# Fitting a helical minibinder to an SRPBCC family protein

A phenylalanine in a proline-rich loop marked one end of the binding site on this target, an SRPBCC family protein from Pseudonocardiaceae. At the other end lay a helix crowded with charged side chains.

The target sequence: MTASVNMSSSGDGAQRDTADYQRNTHFDASPEVVFEAITTAAGVAAWWAPATGSGIAGGELRLTMGPPEPLVLHVDVAQPSSKVVWSVLACPFLPDWDGTTITFELRPGQGGGCELAFRHRGLTPQLECYDQCQNGWDHFIPSLGLYAEAGQGNPRGSDADLARREARDRARTASAV

The starting minibinder, 75 residues long: MSEREEYRRRNRELYEEYERESLRLERQARAREAGPGSPGALDDEEFEEFLREYRRVLQKFLNFLREARRRLKRQ

Backbone model:
Amino acid sequence: MTASVNMSSSGDGAQRDTADYQRNTHFDASPEVVFEAITTAAGVAAWWAPATGSGIAGGELRLTMGPPEPLVLHVDVAQPSSKVVWSVLACPFLPDWDGTTITFELRPGQGGGCELAFRHRGLTPQLECYDQCQNGWDHFIPSLGLYAEAGQGNPRGSDADLARREARDRARTASAV
Amino acid sequence: MSEREEYRRRNRELYEEYERESLRLERQARAREAGPGSPGALDDEEFEEFLREYRRVLQKFLNFLREARRRLKRQ
Repeated sequence: MTASVNMSSSGDGAQRDTADYQRNTHFDASPEVVFEAITTAAGVAAWWAPATGSGIAGGELRLTMGPPEPLVLHVDVAQPSSKVVWSVLACPFLPDWDGTTITFELRPGQGGGCELAFRHRGLTPQLECYDQCQNGWDHFIPSLGLYAEAGQGNPRGSDADLARREARDRARTASAV
Repeated sequence: MSEREEYRRRNRELYEEYERESLRLERQARAREAGPGSPGALDDEEFEEFLREYRRVLQKFLNFLREARRRLKRQ
């Protein structure tokens, strides 16, 4: 009963071994609002983690995600209301992120909303960090949506973030042999 | 296991240890903000002992990152 940990390990092995993390979702907020949320340090801080720097094309964002050494992102692309691409220049606490890219593709959705196609190129199931990073993105992409829709995300340090991290920690401790 | 795989495994182990202590620190900050007698809040002596352990875990992780950075710049 308590044996199986995640359902994807056996059934989706080939997909997990080669596929980048992807997430397609709808937000009840315009592409312009979502674009602002991912191209400003204040926006990124509101849904993800404390951030400084510049979110416009050619800029660098620096995020503090616990350890004092920051995640450093270069903004390769920031096409208004349609596309943002970040290259990971340095992620000392998760070195598998170095040289990966993060892409947000935005399109108008129903009712004035936004369709987001999110992809973290290079973040694949065979990486040691994948489970942890998938857990993170499964939380922070919806957090982006909440911020864009209602002005209040669930960034690092929020109640929802702490609850997520506690739940993950309990699950890992309960499955430890 | 390749050198890169061993590095990633060790990085993950140390990061997870740090993350667990970081989570405890954040929970304590919240509990103690609500008042010294609130549920789950450590008293001052317990909190100082926790901080000592937290700093030790953090320093271990930072030392590892520093060594890894030095090896990557070695060309």

The binder's first helix ran along the target's charged stretch from Arg156 to Arg172, while its second met the loops bearing Pro67 and that phenylalanine, Phe93. Each candidate was made from the best design so far, called the parent sequence. All structures and binding outcomes here were computed, and none was measured.

## 1. Lysine in place of Arg30

With lysine at position 30, the candidate was predicted to be a superior binder. Like the arginine, it formed a salt bridge with the target's Asp159 and rested on Leu162, but it gave up a hydrogen bond to the Gly157 backbone. These contacts did not explain the gain. Lys30 entered the parent sequence.

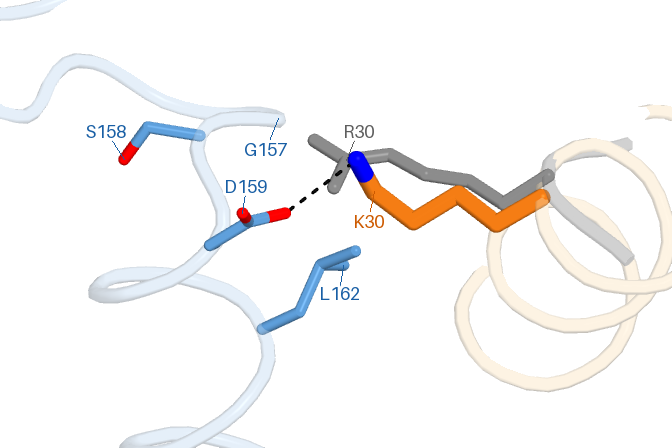
Lysine (new, orange) in place of Arg30 (old, gray), with the target's Gly157, Asp159 and Leu162 in blue. Only one of the repeated predictions is pictured each time, with dashes for its possible hydrogen bonds; the text counts only contacts that most of the models share.

## 2. Phenylalanine in place of Arg12, asparagine in place of Glu26

Modelled binding after these replacements was about the same. Arg12 had leaned on the target's Glu128, and the ring also reached Leu94, Cys129 and Gln132. Asn26 stayed against the target's Leu162 but lost the salt bridge to Arg165. A gain and a loss may have cancelled, or neither mattered much. Neither replacement was kept.

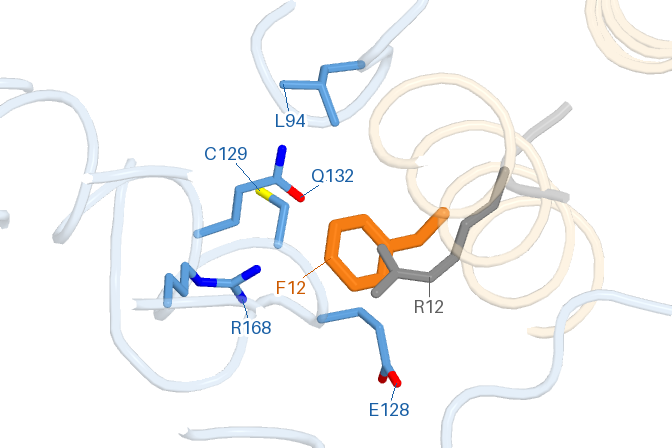
Phenylalanine in place of Arg12, with the target's Leu94, Glu128, Cys129 and Gln132.

## 3. Tyrosine in place of Glu19

For the tyrosine variant, binding was expected to deteriorate. Glu19, midway along the first helix, had formed salt bridges with the target's Arg156 and Arg165, whereas tyrosine merely lay against Arg165. A neutral ring was probably a poor substitute for a negative charge between arginines, and Glu19 stayed.

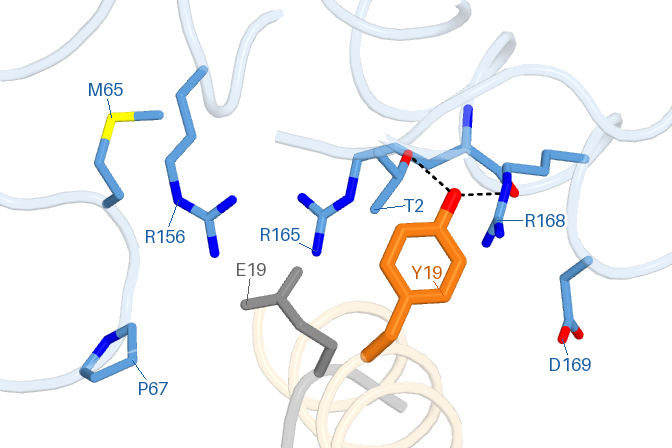
Tyrosine in place of Glu19, with the target's Arg156, Arg165 and Arg168.

## 4. Aspartate in place of Glu19, asparagine in place of Leu23

With this pair installed, the model gave a far inferior binder, and both were discarded. In the parent sequence, Glu19 paired with target arginines and Leu23 nestled against Leu162, Arg165 and Glu166. The candidate could not be placed reliably, so its contacts were unknown. A shorter acid may have fallen short, or a polar amide may have spoiled the packing.

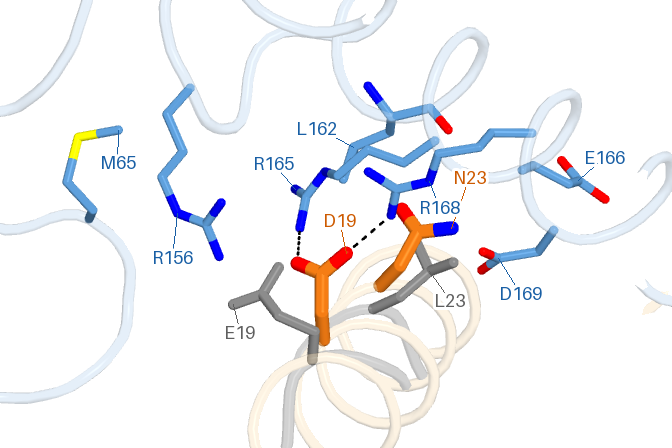
Aspartate in place of Glu19 and asparagine in place of Leu23, with the target's Arg156, Leu162, Arg165 and Glu166.

## 5. Aspartate in place of Arg12

Computed binding after this charge reversal was essentially the same. Arginine had sat near the target's positive Arg168. Aspartate hydrogen-bonded to the Cys129 backbone but approached the negative Asp96, perhaps trading one repulsion for another. The parent sequence kept Arg12.

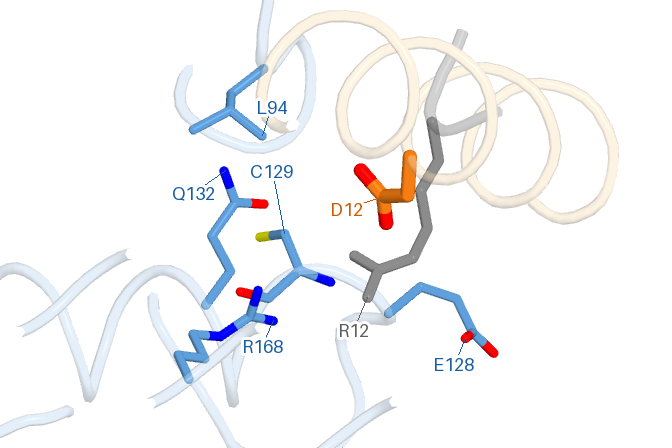
Aspartate in place of Arg12, with the target's Glu128, Cys129 and Arg168.

## 6. Tyrosine in place of Asn11

For the Tyr11 variant, binding was predicted to improve. Asparagine had touched the target's Pro95 and hydrogen-bonded to the Pro92 backbone. Tyrosine bonded instead to the Phe93 backbone and to Gln132, so its longer reach may have helped it span the two.

The pose shifted as well. The binder's Arg8 left the target's Asp96 for Glu128, and its Leu58 met the target's Pro67, so the benefit may have been spread across the interface. Tyr11 was carried forward.

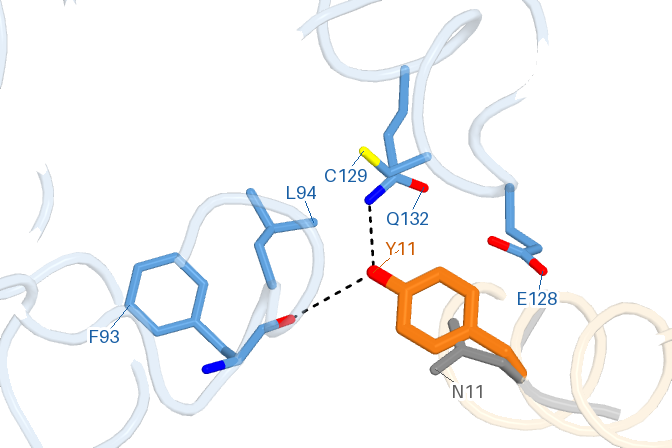
Tyrosine in place of Asn11, with the old binder laid onto the new pose beside the target's Phe93, Glu128 and Gln132.

## 7. Valine in place of Leu23

With valine installed, the computed result was a superior binder. The smaller side chain still pressed against the target's Arg165 and Glu166. Farther along, the binder's Arg27 gained a salt bridge to Asp159, and its Lys30 a hydrogen bond to the Gly157 backbone. Trimming bulk while staying nonpolar may have let the helix settle more snugly. Val23 was kept.

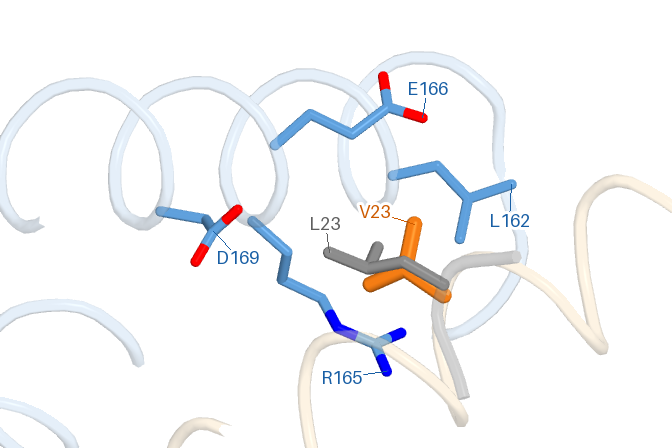
Valine in place of Leu23, with the target's Leu162, Arg165 and Glu166.

## 8. Glycine in place of Ser22

Predicted binding after the change to glycine was weaker. The serine had hydrogen-bonded to the target's Arg156 and Arg165, while glycine only grazed Arg165. Losing the hydroxyl was the likely cost, and glycine also tends to loosen helices. Ser22 remained.

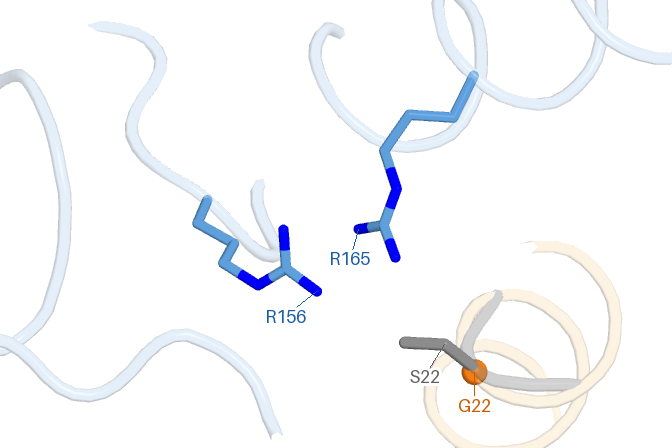
Glycine in place of Ser22, with the target's Arg156 and Arg165.

## 9. Histidine in place of Glu16, isoleucine in place of Phe61

For this double variant, modelled binding deteriorated. His16 still lay against the target's Arg172 but without the salt bridge. On the second helix, Ile61 made fuller contact with the target's Phe93 than phenylalanine had, while the binder's Tyr18 moved from Pro67 to Phe93. Neither replacement could be blamed alone, and both were dropped.

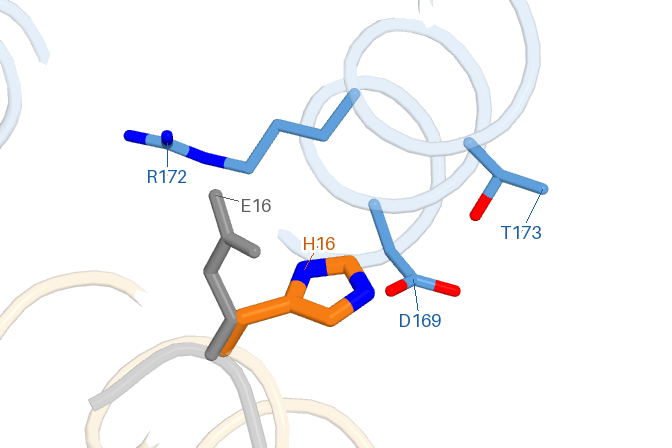
Histidine in place of Glu16, with the target's Asp169, Arg172 and Thr173.

## 10. Arginine in place of Tyr18, histidine in place of Glu19

With these two installed, the candidate was expected to be an inferior binder. Arg18 scarcely reached the target's Pro67, where the tyrosine ring had rested. His19 hydrogen-bonded to the target's Arg165 and Asp169 but forfeited the salt bridge to Arg165. That echoed candidate 3, although the lost ring could also have contributed. The parent sequence stood.

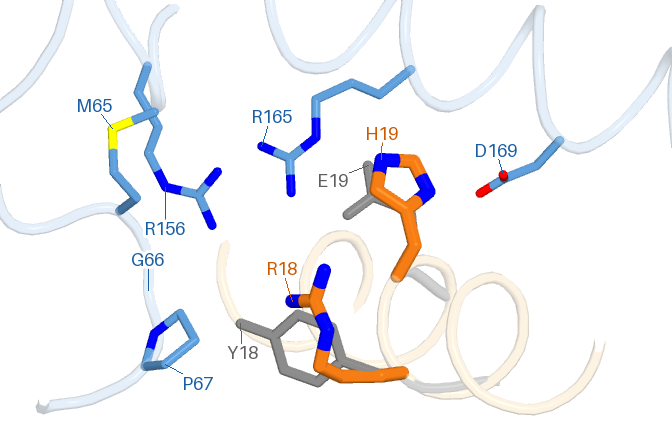
Arginine in place of Tyr18 and histidine in place of Glu19, with the target's Pro67, Arg165 and Asp169.

## 11. Serine in place of Glu16

Binding after the switch to serine was computed to be about the same. A hydrogen bond to the target's Arg172 replaced the salt bridge and packing, suggesting that a charge was optional here. Serine was not adopted.

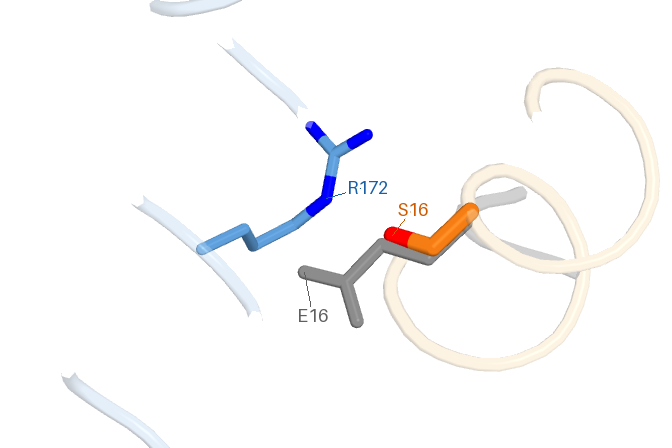
Serine in place of Glu16, with the target's Arg172.

## 12. Leucine in place of Arg20

For the leucine variant, predicted binding persisted largely unchanged. Arginine had formed a salt bridge with the target's Asp169, which leucine only brushed. Salt bridges can contribute little when water competes for both charges, as may have happened here. Arg20 stayed.

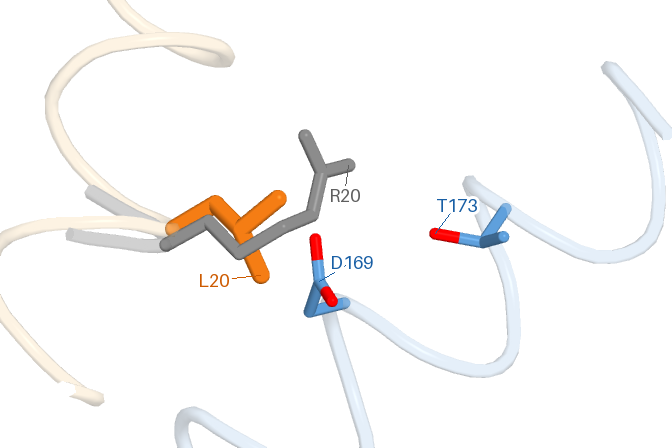
Leucine in place of Arg20, with the target's Asp169 and Thr173.

## 13. Tryptophan in place of Arg12

With tryptophan installed, the binder was modelled as inferior and was set aside. The replacement removed a positive charge beside the target's Arg172 and covered Leu94, Glu128, Cys129 and Gln132, as phenylalanine had in candidate 2. This ring was larger, however, and the binder now carried Tyr11, which also reached Gln132. Crowding was one possible cause, though the contacts did not establish it.

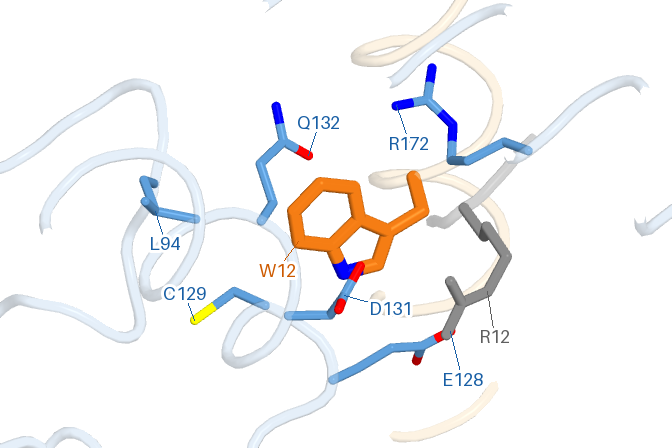
Tryptophan in place of Arg12, with the target's Leu94, Glu128, Cys129, Gln132 and Arg172.

## 14. Isoleucine in place of Arg69

Expected binding after this second-helix replacement was about the same. Both side chains leaned on the target's Pro95, so isoleucine probably offered much the same surface as arginine's hydrocarbon stem. The parent sequence retained Arg69.

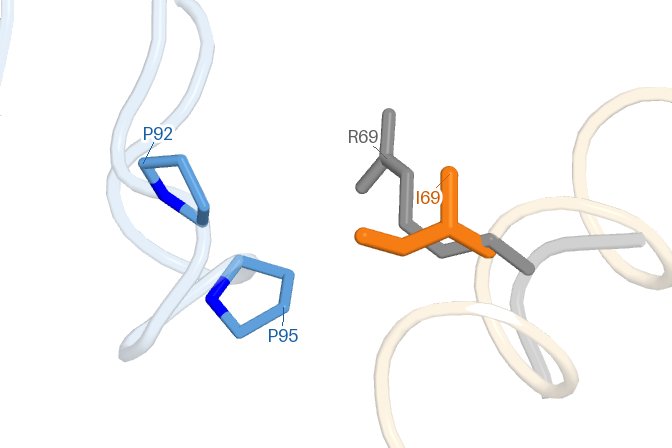
Isoleucine in place of Arg69, with the old binder laid onto the new pose beside the target's Pro92 and Pro95.

## 15. Phenylalanine in place of Leu58

For the Phe58 variant, binding was predicted to deteriorate. Leucine on the second helix had touched the target's Pro67, and the ring added Phe93. Meanwhile, the binder's Ser22 lost its hydrogen bond to the target's Arg156. Extra bulk may have nudged the first helix out of position. Leu58 stayed.

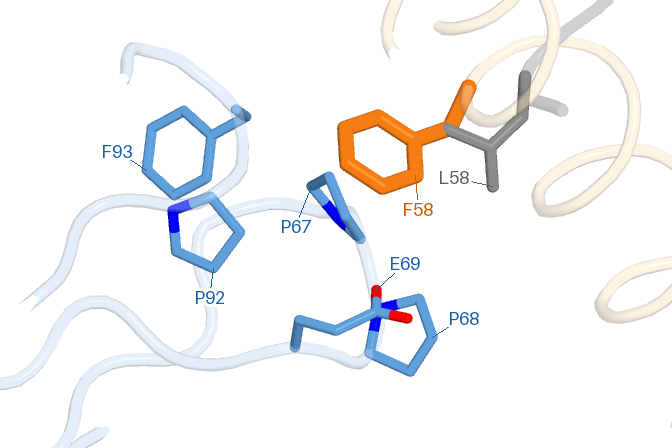
Phenylalanine in place of Leu58, with the target's Pro67, Pro68 and Phe93.

## 16. Aspartate in place of Glu16, glutamine in place of Glu26

With both installed, the prediction was for a superior binder. Asp16 preserved the packing and salt bridge with the target's Arg172. Gln26 stayed on the target's Leu162, exchanged salt bridges with Arg156 and Arg165 for a hydrogen bond to Arg165, and removed a negative charge near Asp161. Relief of that repulsion may have helped, as may the shorter acid, but neither was tested alone. Both were kept.

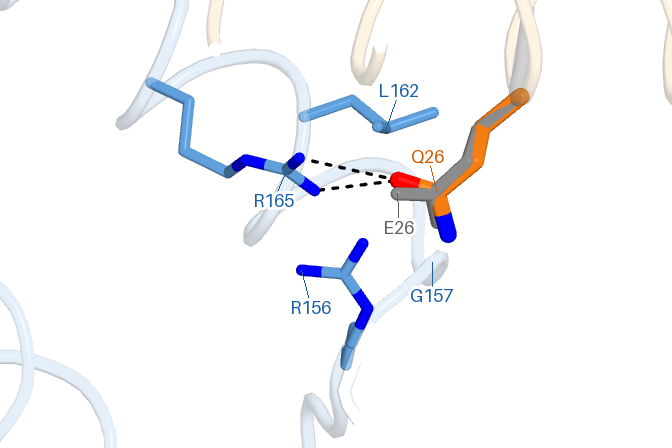
Glutamine in place of Glu26, with the target's Arg156, Leu162 and Arg165.

## What this target wanted from a binder

Candidate 16 was the best overall, combining Tyr11, Asp16, Val23, Gln26 and Lys30. Its predicted binding was far better than the starting design's, and its interface was modelled with confidence.

The final sequence: MSEREEYRRRYRELYDEYERESVRLQRQAKAREAGPGSPGALDDEEFEEFLREYRRVLQKFLNFLREARRRLKRQ

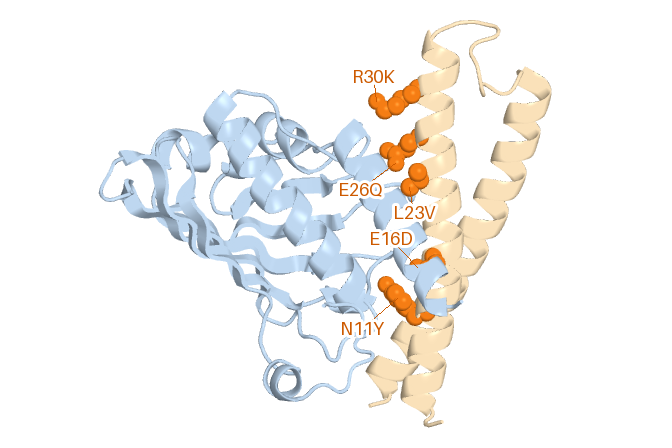
The final complex, with the target in pale blue, the binder in pale orange and the side chains that differ from the start as orange spheres.

Along the target's charged stretch, the predictions favored glutamate at binder position 19 and serine at 22, facing Arg156 and Arg165. They also favored a compact nonpolar residue at 23 and lysine at 30, opposite the target's Asp159. Aspartate at 16 and glutamine at 26 were supported only as a pair, while the charges at 16, 20 and 69 each appeared dispensable.

Toward the target's loops, the predictions favored tyrosine at 11, within reach of Gln132. The binder's Tyr18 and Leu58 covered the target's Pro67, and its Leu62 and Leu65 covered Phe93, though these last two were never varied.

The predictions argued against replacing Glu19, stripping the side chain from position 22, or adding tryptophan at 12 or phenylalanine at 58. Both of those rings touched more of the target yet lowered predicted binding, so a larger footprint was a poor guide to a better fit.